The target is a small hydrophilic protein from Xylophilus: MTTPDTAASLALKLKWISQQFARDLPNLAPAERQRRERELADAERALRERMAEDADDSGPGAVPWN

The starting binder is an antibody Fv: VH: QVQLQESGPGLVKPSETLSLTCTVSGGSISKSRYSWGWIRQPPGKGLEWIGSIDANGSAIYNPSLKSRVTISVDTSKNQFSLKMNSMTAADTAVYYCARIYINIDLGPVVTFFAAIDYWGQGTLVTVSS VL: QSALTQPPSVSGAPGQRVAISCTGSSANVGPDDSFHWYQQLPRTAPKLLIYGNDKRLSGVPDRFSGSQSGTSASLVITGLQPEDEADYFCQSDPDPNTPGVFGTGTKVTVL

Predicted complex (target, then binder):
Amino acid sequence: MTTPDTAASLALKLKWISQQFARDLPNLAPAERQRRERELADAERALRERMAEDADDSGPGAVPWN
Amino acid sequence: QVQLQESGPGLVKPSETLSLTCTVSGGSISKSRYSWGWIRQPPGKGLEWIGSIDANGSAIYNPSLKSRVTISVDTSKNQFSLKMNSMTAADTAVYYCARIYINIDLGPVVTFFAAIDYWGQGTLVTVSS
Amino acid sequence: QSALTQPPSVSGAPGQRVAISCTGSSANVGPDDSFHWYQQLPRTAPKLLIYGNDKRLSGVPDRFSGSQSGTSASLVITGLQPEDEADYFCQSDPDPNTPGVFGTGTKVTVL
């Protein structure tokens, strides 16, 4: 069983996808634009789900597993 | 309370390999919000980031040190480790292990930062023949 | 990696205000980067004071404040106390994939 992605790795993936999409957007064909939009939405959903599991919204210095 | 403690030899001969371990207590190393880092400080000088590793074993390194540094994690022991090859006198420093808290803000543009919120007490490593 | 530039030392009498600059450039500080500040008391490990430019870690006195302007940051200590005598380091950390550009450090002396 592989380990699940961390919130940090998912956030970096989302940022990279968003940056590439913004860079490429003026020249994308409609089908590729739609694919990129789905990719971005999937990455954001994965990150939101992982962050909800971590429940670490109290900021730095918080004990992570009370 | 989360605590980090470095362990390993305080004296290393030139050209040999440094091996340090950080034991984490009061918290789990496998929590995905955190990364685990190594920082060093030559006596009387500033801080230098060496590298960090996440719970999945993905590591990133200071490019100037990357060729001789390996960081690893052992979640079953709640530990992470530093191995640094080819030590020289210039590597004499206090070595700290650290927890890196990753803050993620999902605004219109995702932003995040990584702050070191817990430090070990540090261990002096002297490189001398 | 270029360090962020800090003054080597600043000093003040008890009760006074001191400010520590942390100067970066577009070469080593991105537009979305946050700054963090660490205090290192003599013969101890550093500890986090300020994160995300201006947020105090729980338990840090409100006489410590941080701010950011462009590629630079500032730490201000008001009501300077003898226990504030320490080294202070800034850090710019644009993402978790490349953490750890530290400042050169500033020694605060309380006169």
């Amino acid at each position: 069983m592989t380990t699940p992605d961390t919130a940090a790795s998912l956030a970096l993936k989302l940022k990279w996808i968003s940056q590439q999409f913004a860079r490429d957007l003026p020249n994308l064909a409609p089908a590729e634009r739609q694919r990129r939009e789905r990719e971005l939405a999937d990455a954001e959903r994965a990150l939101r789900e992982r962050m909800a599991e971590d429940a670490d919204d109290s900021g730095p210095g918080a004990v992570p597993w009370n | 309370q989360v605590q980090l403690q470095e362990s390993g030899p305080g004296l290393v001969k030139p050209s040999e390999t440094l091996s340090l371990t950080c034991t984490v207590s009061g918290g789990s190393i496998s929590k995905s919000r955190y990364s685990w880092g190594w920082i060093r400080q030559p006596p009387g000088k500033g801080l230098e980031w060496i590298g960090s590793i996440d719970a999945n074993g993905s590591a990133i390194y200071n490019p100037s040190l990357k060729s001789r540094v390996t960081i690893s994690v052992d979640t079953s022991k709640n530990q992470f480790s530093l191995k640094m090859n080819s030590m020289t006198a210039a590597d004499t420093a206090v070595y700290y292990c650290a927890r890196i808290y990753i803050n993620i803000d999902l605004g219109p543009v995702v932003t995040f930062f990584a702050a070191i919120d817990y430090w070990g007490q540090g261990t002096l490593v002297t490189v001398s023949s | 990696q270029s360090a962020l530039t800090q003054p080597p030392s600043v000093s003040g009498a008890p009760g006074q205000r001191v400010a520590i600059s942390c100067t970066g450039s577009s070469a080593n500080v991105g537009p979305d980067d946050s700054f963090h500040w660490y205090q290192q008391l003599p013969r101890t490990a550093p500890k986090l004071l300020i994160y995300g430019n201006d947020k105090r870690l729980s338990g840090v006195p409100d006489r410590f404040s941080g701010s950011q302007s462009g590629t630079s940051a500032s730490l201000v200590i008001t009501g300077l106390q003898p226990e504030d005598e320490a080294d202070y380091f800034c850090q710019s950390d644009p993402d978790p994939n490349t953490p750890g550009v530290f400042g050169t450090g500033t020694k605060v002396t309380v006169l």

The site spans two helical stretches of the target, Ala7 to Gln19 and Glu44 to Met51, the loop preceding them, and the tail from Asp54 to Asn66. Numbering is sequential along each chain, not by an antibody scheme. All structures and outcomes here are computed, not measured. Each candidate is compared with the reference, the best design so far, and its mutations carry forward only if it takes that place.

## Heavy-chain 101, light-chain 95

The starting design cannot be reliably placed on the target, so its contacts are unknown. Would you expect heavy-chain p.Tyr101Asp with light-chain p.Asp95Glu, in CDR-H3 and CDR-L3, to help it engage?

No, predicted engagement seems unaffected, and the placement stays uncertain.

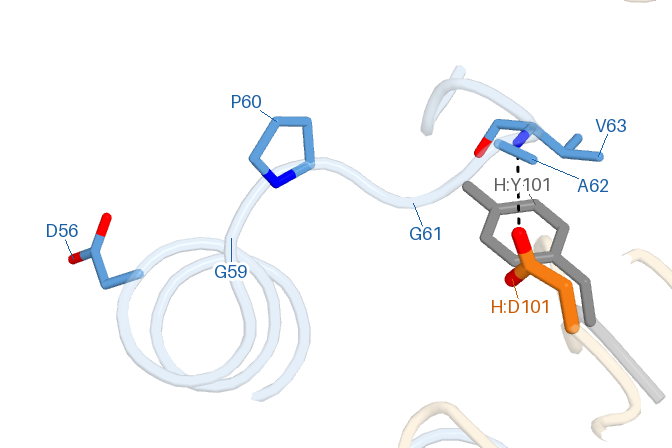
Heavy-chain p.Tyr101Asp, old side chain gray and new orange, with target Gly59, Pro60 and neighbours in blue. Each close-up shows one of several predicted models, with close polar atoms joined by dashes; the text counts only contacts that most of the models share.

## Light-chain 98

What does light-chain p.Thr98Asn, in CDR-L3, do to the strength of the complex?

It strengthens the modelled complex, giving a new reference. The binder now adopts a credible pose, but the asparagine makes no lasting target contact, so contacts do not explain the gain.

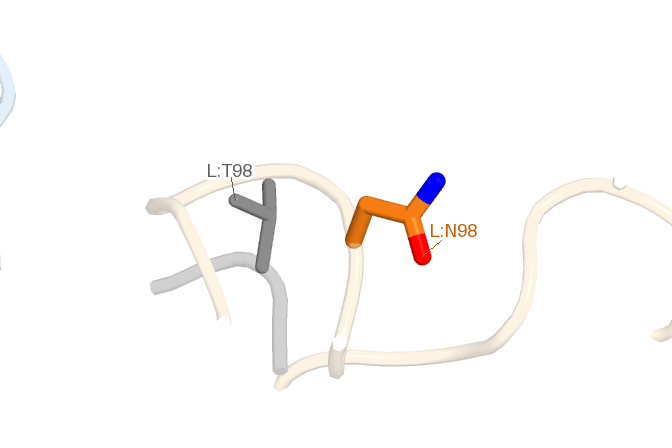
Light-chain p.Thr98Asn, with the old binder overlaid on the new pose and no target residue nearby.

## Heavy-chain 54

Heavy-chain Asp54, in CDR-H2, hydrogen-bonds to target Thr6. What happens to affinity when p.Asp54Glu is introduced?

Predicted affinity holds steady. The longer acid also reaches target Ser9, but bonds lost from CDR-H1 may offset that.

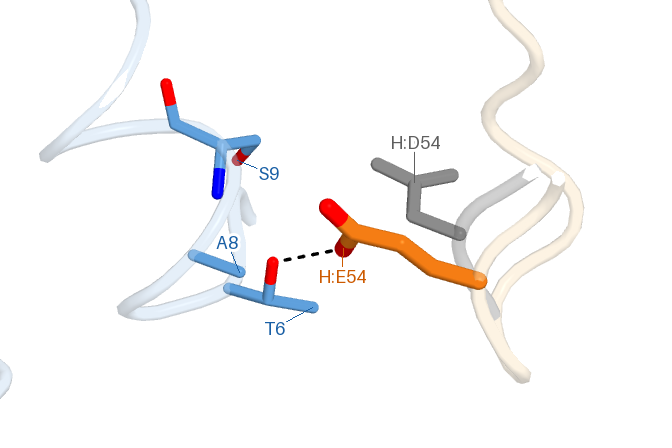
Heavy-chain p.Asp54Glu beside target Thr6, Ala8 and Ser9.

## Heavy-chain 101

Heavy-chain Tyr101 rests on target Gly59 and Pro60. Would you expect p.Tyr101Asn to help?

No, it should hinder engagement. The pose becomes unreliable, probably because a small amide cannot replace a ring lying against glycine and proline.

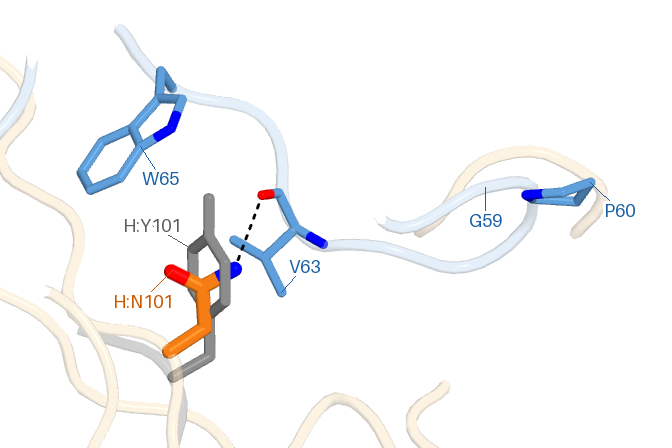
Heavy-chain p.Tyr101Asn near target Gly59, Pro60, Val63 and Trp65.

## Heavy-chain 101 and 112

Further along CDR-H3 from that ring, heavy-chain Phe112 only grazes target Ala11. What do heavy-chain p.Tyr101Phe and p.Phe112Val do to the complex?

They are predicted to strengthen it, and both enter the reference. The new phenylalanine keeps the tyrosine's contacts, while valine fits against target Ala11 and Lys15, its backbone bonding to the lysine. Light-chain Asp93 gains a salt bridge to that lysine too. The smaller valine may let the helix settle closer, though neither mutation is tested alone.

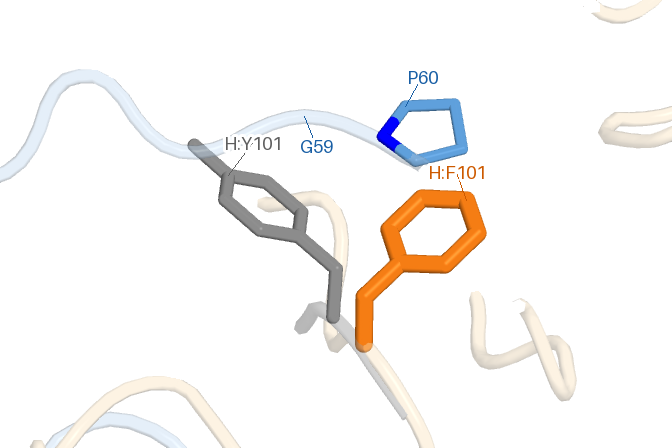
Heavy-chain p.Tyr101Phe against target Gly59 and Pro60.

## Heavy-chain 110, light-chain 93

Heavy-chain Val110 touches target Leu14, and light-chain Asp93 pairs with target Lys15. What happens to affinity with heavy-chain p.Val110Ile and light-chain p.Asp93Leu?

Predicted affinity falls sharply, and no dependable pose remains. Losing the charge pair is a plausible cause.

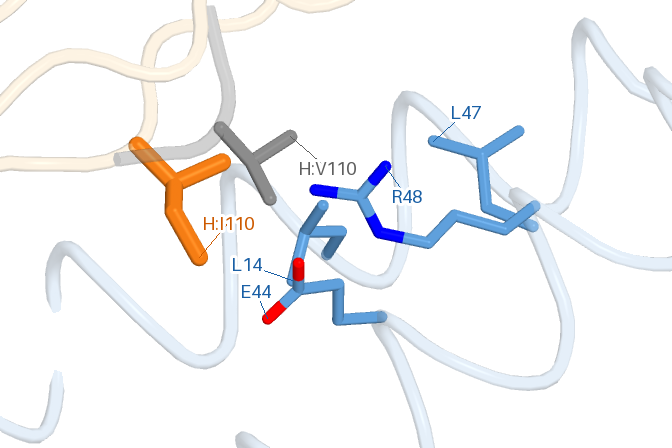
Heavy-chain p.Val110Ile among target Leu14, Glu44, Leu47 and Arg48.

## Heavy-chain 101, light-chain 32

Heavy-chain Phe101 covers target Gly59 and Pro60, while light-chain Asp32, in CDR-L1, brushes target Lys15 and Gln19. Would you expect heavy-chain p.Phe101Tyr with light-chain p.Asp32Gly to help?

No, the pair should hinder engagement. The ring's contacts persist, but glycine makes none, and heavy-chain Ile104 leaves target Ala7 and Ala11. Either mutation could be responsible.

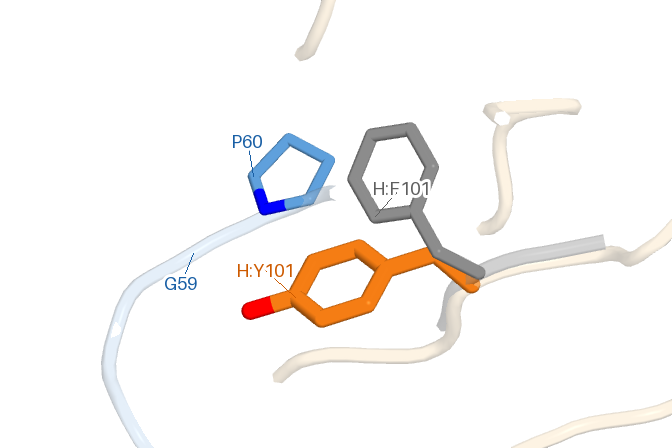
Heavy-chain p.Phe101Tyr against target Gly59 and Pro60.

## Heavy-chain 34 and 107

Heavy-chain Tyr34 and Gly107 just reach target Ala8 and Arg48, respectively. What do p.Tyr34Gln and p.Gly107Leu do to the complex's strength?

Nothing notable is predicted. Glutamine stays marginal and leucine finds no stable partner.

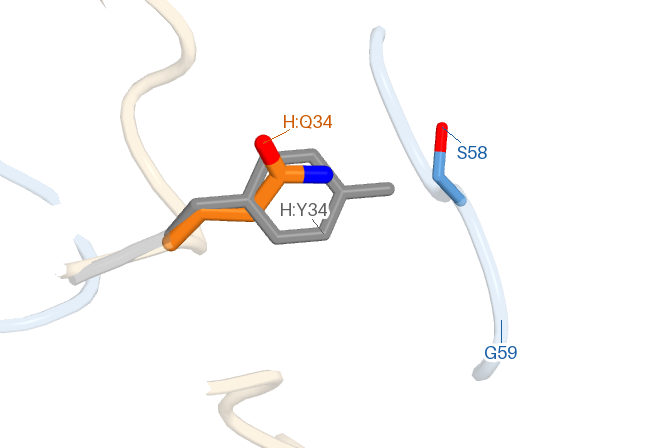
Heavy-chain p.Tyr34Gln near target Ser58 and Gly59.

## Heavy-chain 107 and 117, light-chain 32

Heavy-chain Asp117 touches target Pro60 and bonds to the target Gly61 backbone; heavy-chain Gly107 and light-chain Asp32 are peripheral. What happens to affinity with heavy-chain p.Gly107Ser and p.Asp117Glu plus light-chain p.Asp32Met?

Computed affinity falls. Methionine meets target Leu14, Lys15 and Ser18, but glutamate misses the backbone bond, and heavy-chain Leu106 loses contacts with target Arg48 and Met51. Those losses may outweigh the added packing.

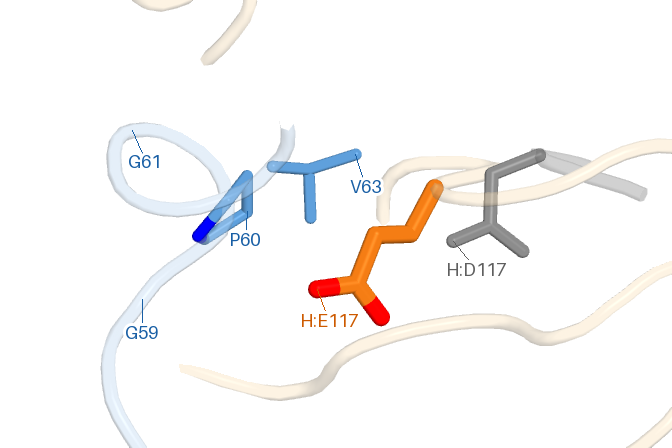
Heavy-chain p.Asp117Glu beside target Pro60 and Gly61.

## Heavy-chain 34 and 110, light-chain 57

Heavy-chain Tyr34 skims target Ala8, heavy-chain Val110 meets target Leu14, and light-chain Leu57, in CDR-L2, touches target Pro60 and Val63. Would you expect heavy-chain p.Tyr34Arg and p.Val110Ile with light-chain p.Leu57Phe to help?

Yes, they should, and all three join the reference. Arginine bonds to the target backbone at Asp57 and Gly59, isoleucine keeps target Leu14, and phenylalanine covers target Pro60 and Gly61. A firmer hold on the tail may explain the gain. Isoleucine's acceptance here also points to light-chain p.Asp93Leu as the earlier problem.

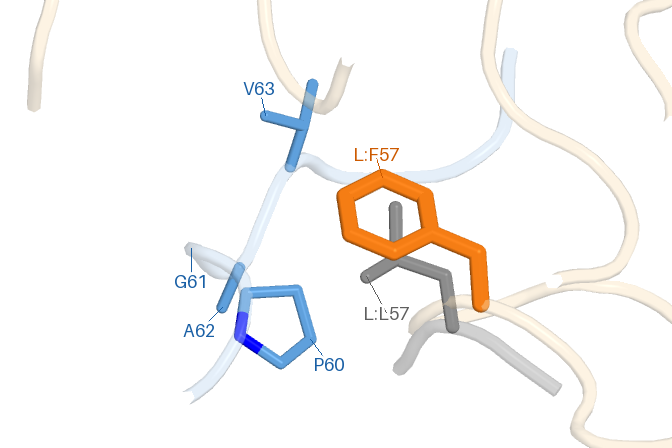
Light-chain p.Leu57Phe beside target Pro60 through Val63.

## Heavy-chain 35 and 102

Heavy-chain Ser35, in CDR-H1, has no regular partner, while heavy-chain Ile102 touches target Ala8. What do p.Ser35Phe and p.Ile102Val do to the complex?

They strengthen it in the prediction, and this candidate becomes the reference. Valine retains target Ala8, and phenylalanine settles on target Ala8 and Leu12. Burying that nonpolar helix face probably helps, although the two effects are not separated.

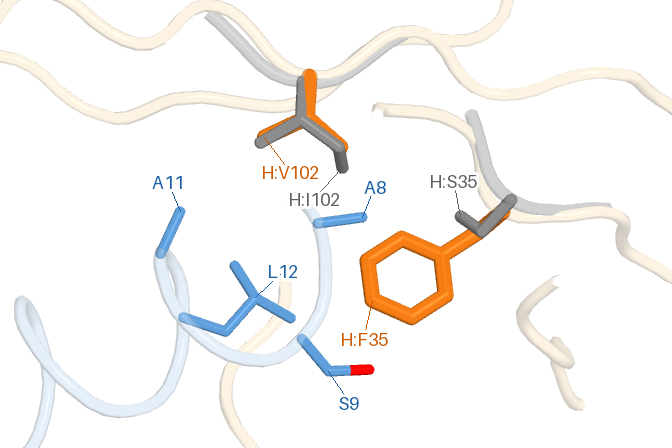
Heavy-chain p.Ile102Val and p.Ser35Phe around target Ala8 and Leu12.

## Light-chain 31, 94 and 95

Light-chain Pro31, Pro94 and Asp95 touch target Gln19, Leu12 and Trp16, respectively. What happens to affinity with p.Pro31Ala, p.Pro94Gly and p.Asp95Val?

Predicted affinity falls. Alanine's backbone bonds to target Gln19 and valine keeps target Trp16, but glycine gives up target Leu12. Removing the prolines may also loosen both loops.

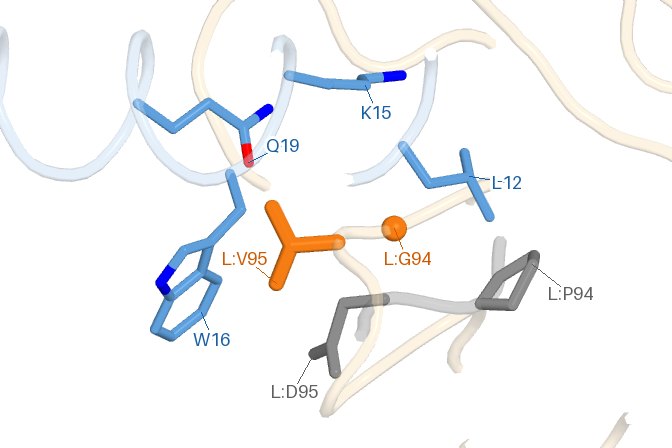
Light-chain p.Asp95Val and p.Pro94Gly near target Leu12, Lys15 and Trp16.

## Heavy-chain 117 and 118

Heavy-chain Asp117 and Tyr118 together hold target Pro60, Gly61 and Val63. Would you expect p.Asp117Thr with p.Tyr118Phe to help?

No, modelled engagement seems unaffected. The pose shifts and both new residues meet target Trp65, apparently trading one grip on the tail for another.

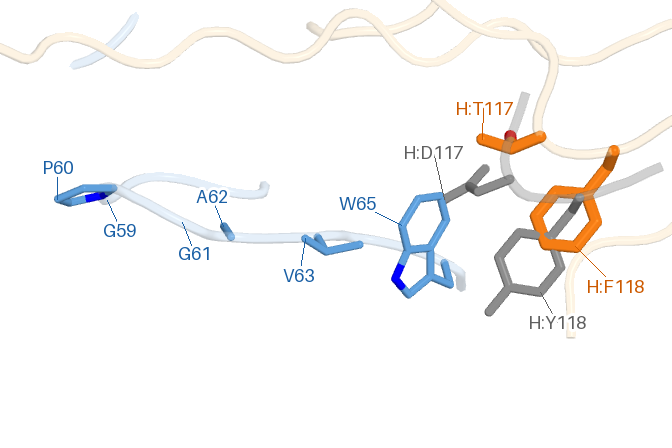
Heavy-chain p.Asp117Thr and p.Tyr118Phe near target Pro60, Gly61 and Trp65.

## Light-chain 57 and 97

Light-chain Phe57 covers target Pro60 and Gly61, and light-chain Asn97 grazes target Trp16. What do p.Phe57Tyr and p.Asn97Asp do to the complex's strength?

Nothing notable, by computation. Aspartate makes no lasting contact, while tyrosine adds bonds to the target backbone at Gly61 and Val63. Such bonds may merely replace those to water.

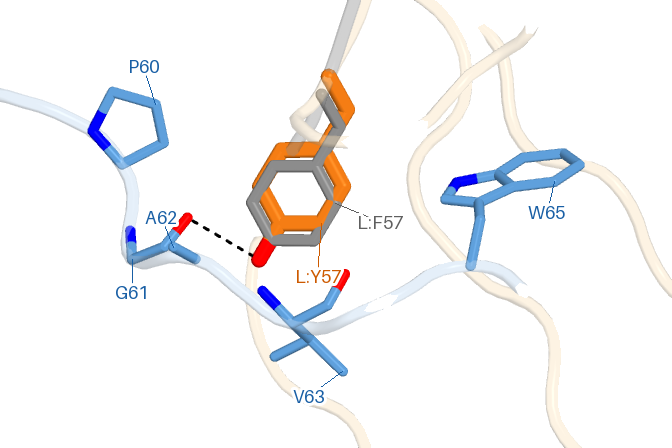
Light-chain p.Phe57Tyr beside target Pro60, Gly61 and Val63.

## Heavy-chain 31

Heavy-chain Lys31 leans on target Asp57. What happens to affinity with p.Lys31Gly?

Predicted affinity holds steady. The contact disappears, suggesting it contributes little despite the opposite charges.

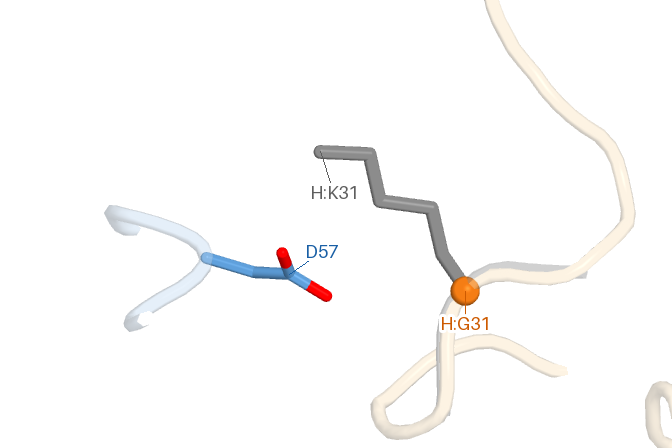
Heavy-chain p.Lys31Gly beside target Asp57.

## Heavy-chain 112, light-chain 97

Heavy-chain Val112 sits against target Ala11 and Lys15, and light-chain Asn97 skims target Trp16. Would you expect heavy-chain p.Val112Gly with light-chain p.Asn97Glu to help?

No, they should hinder engagement. Glycine keeps the backbone bond to target Lys15 but loses the packing, glutamate finds no partner, and the pose shifts. The valine probably helps seat the helix.

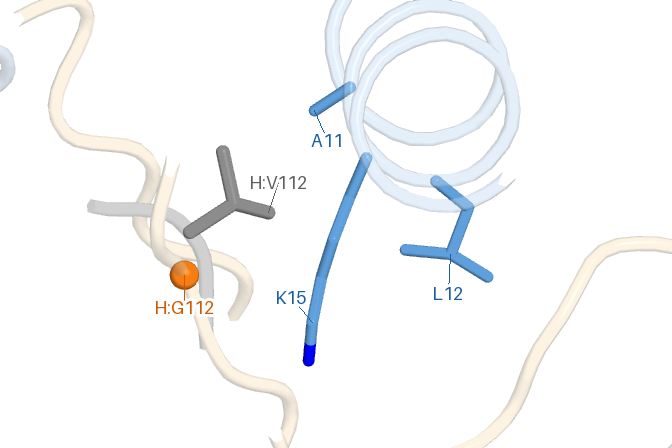
Heavy-chain p.Val112Gly near target Ala11, Leu12 and Lys15.

## Heavy-chain 35 and 99

Heavy-chain Phe35 covers target Ala8 and Leu12, while heavy-chain Arg99 brushes target Gly61. What do p.Phe35His and p.Arg99Asn do to the complex?

They are predicted to weaken it. Histidine keeps target Leu12 but exchanges Ala8 for a bond to Ser9, asparagine makes no steady contact, and heavy-chain Leu106 leaves target Arg48. A polar ring may suit this patch less well, though the lost arginine could also matter.

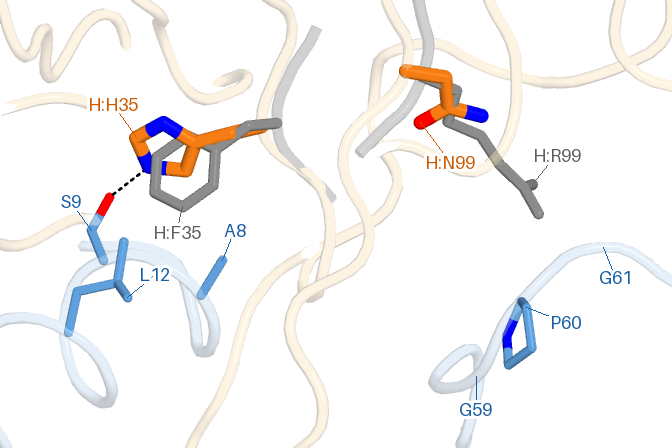
Heavy-chain p.Phe35His and p.Arg99Asn with target Ala8, Ser9, Leu12 and Gly61.

## Heavy-chain 112, light-chain 93 and 95

Heavy-chain Val112 and light-chain Asp93 both engage target Lys15, and light-chain Asp95 touches target Trp16. What happens to affinity with heavy-chain p.Val112Pro plus light-chain p.Asp93Tyr and p.Asp95Val?

Computed affinity falls. Proline keeps target Ala11 and the backbone bond, valine keeps target Trp16, and tyrosine lies against target Leu12 and Lys15. That packing probably cannot repay the lost salt bridge, and heavy-chain Leu106 also loses target Leu47 and Arg48.

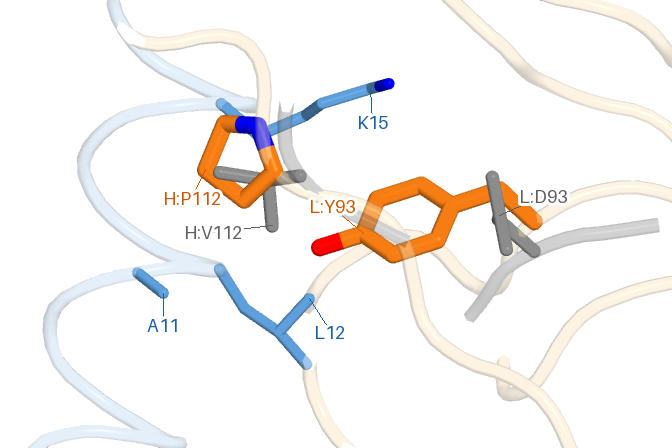
Heavy-chain p.Val112Pro and light-chain p.Asp93Tyr near target Ala11, Leu12 and Lys15.

## What the target wants

The best design carries heavy-chain p.Tyr34Arg, p.Ser35Phe, p.Tyr101Phe, p.Ile102Val, p.Val110Ile and p.Phe112Val, with light-chain p.Leu57Phe and p.Thr98Asn: VH: QVQLQESGPGLVKPSETLSLTCTVSGGSISKSRRFWGWIRQPPGKGLEWIGSIDANGSAIYNPSLKSRVTISVDTSKNQFSLKMNSMTAADTAVYYCARIFVNIDLGPVITVFAAIDYWGQGTLVTVSS VL: QSALTQPPSVSGAPGQRVAISCTGSSANVGPDDSFHWYQQLPRTAPKLLIYGNDKRFSGVPDRFSGSQSGTSASLVITGLQPEDEADYFCQSDPDPNNPGVFGTGTKVTVL

It is predicted to bind far better than the start, with moderate confidence in its interface.

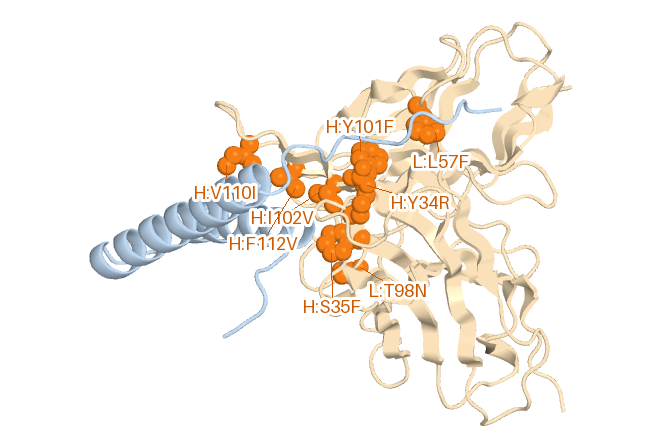
The whole final complex, target pale blue and binder pale orange, with mutated side chains as orange spheres.

Against the helices, the predictions favor nonpolar side chains: heavy-chain Phe35 on target Ala8 and Leu12, compact heavy-chain Val112 on target Ala11 and Lys15, and heavy-chain Ile104 and Leu106 on target Leu47 and Met51. They favor an acid at light-chain 93 for target Lys15, and rings at heavy-chain 101 and light-chain 57 around target Pro60. Light-chain Asn98 is favored without an evident contact.

They disfavor a small polar residue at heavy-chain 101 and, on the less certain evidence of combined mutations, losing that acid or putting glycine at heavy-chain 112 or light-chain 94. Extra hydrogen bonds alone do not reliably improve predicted binding.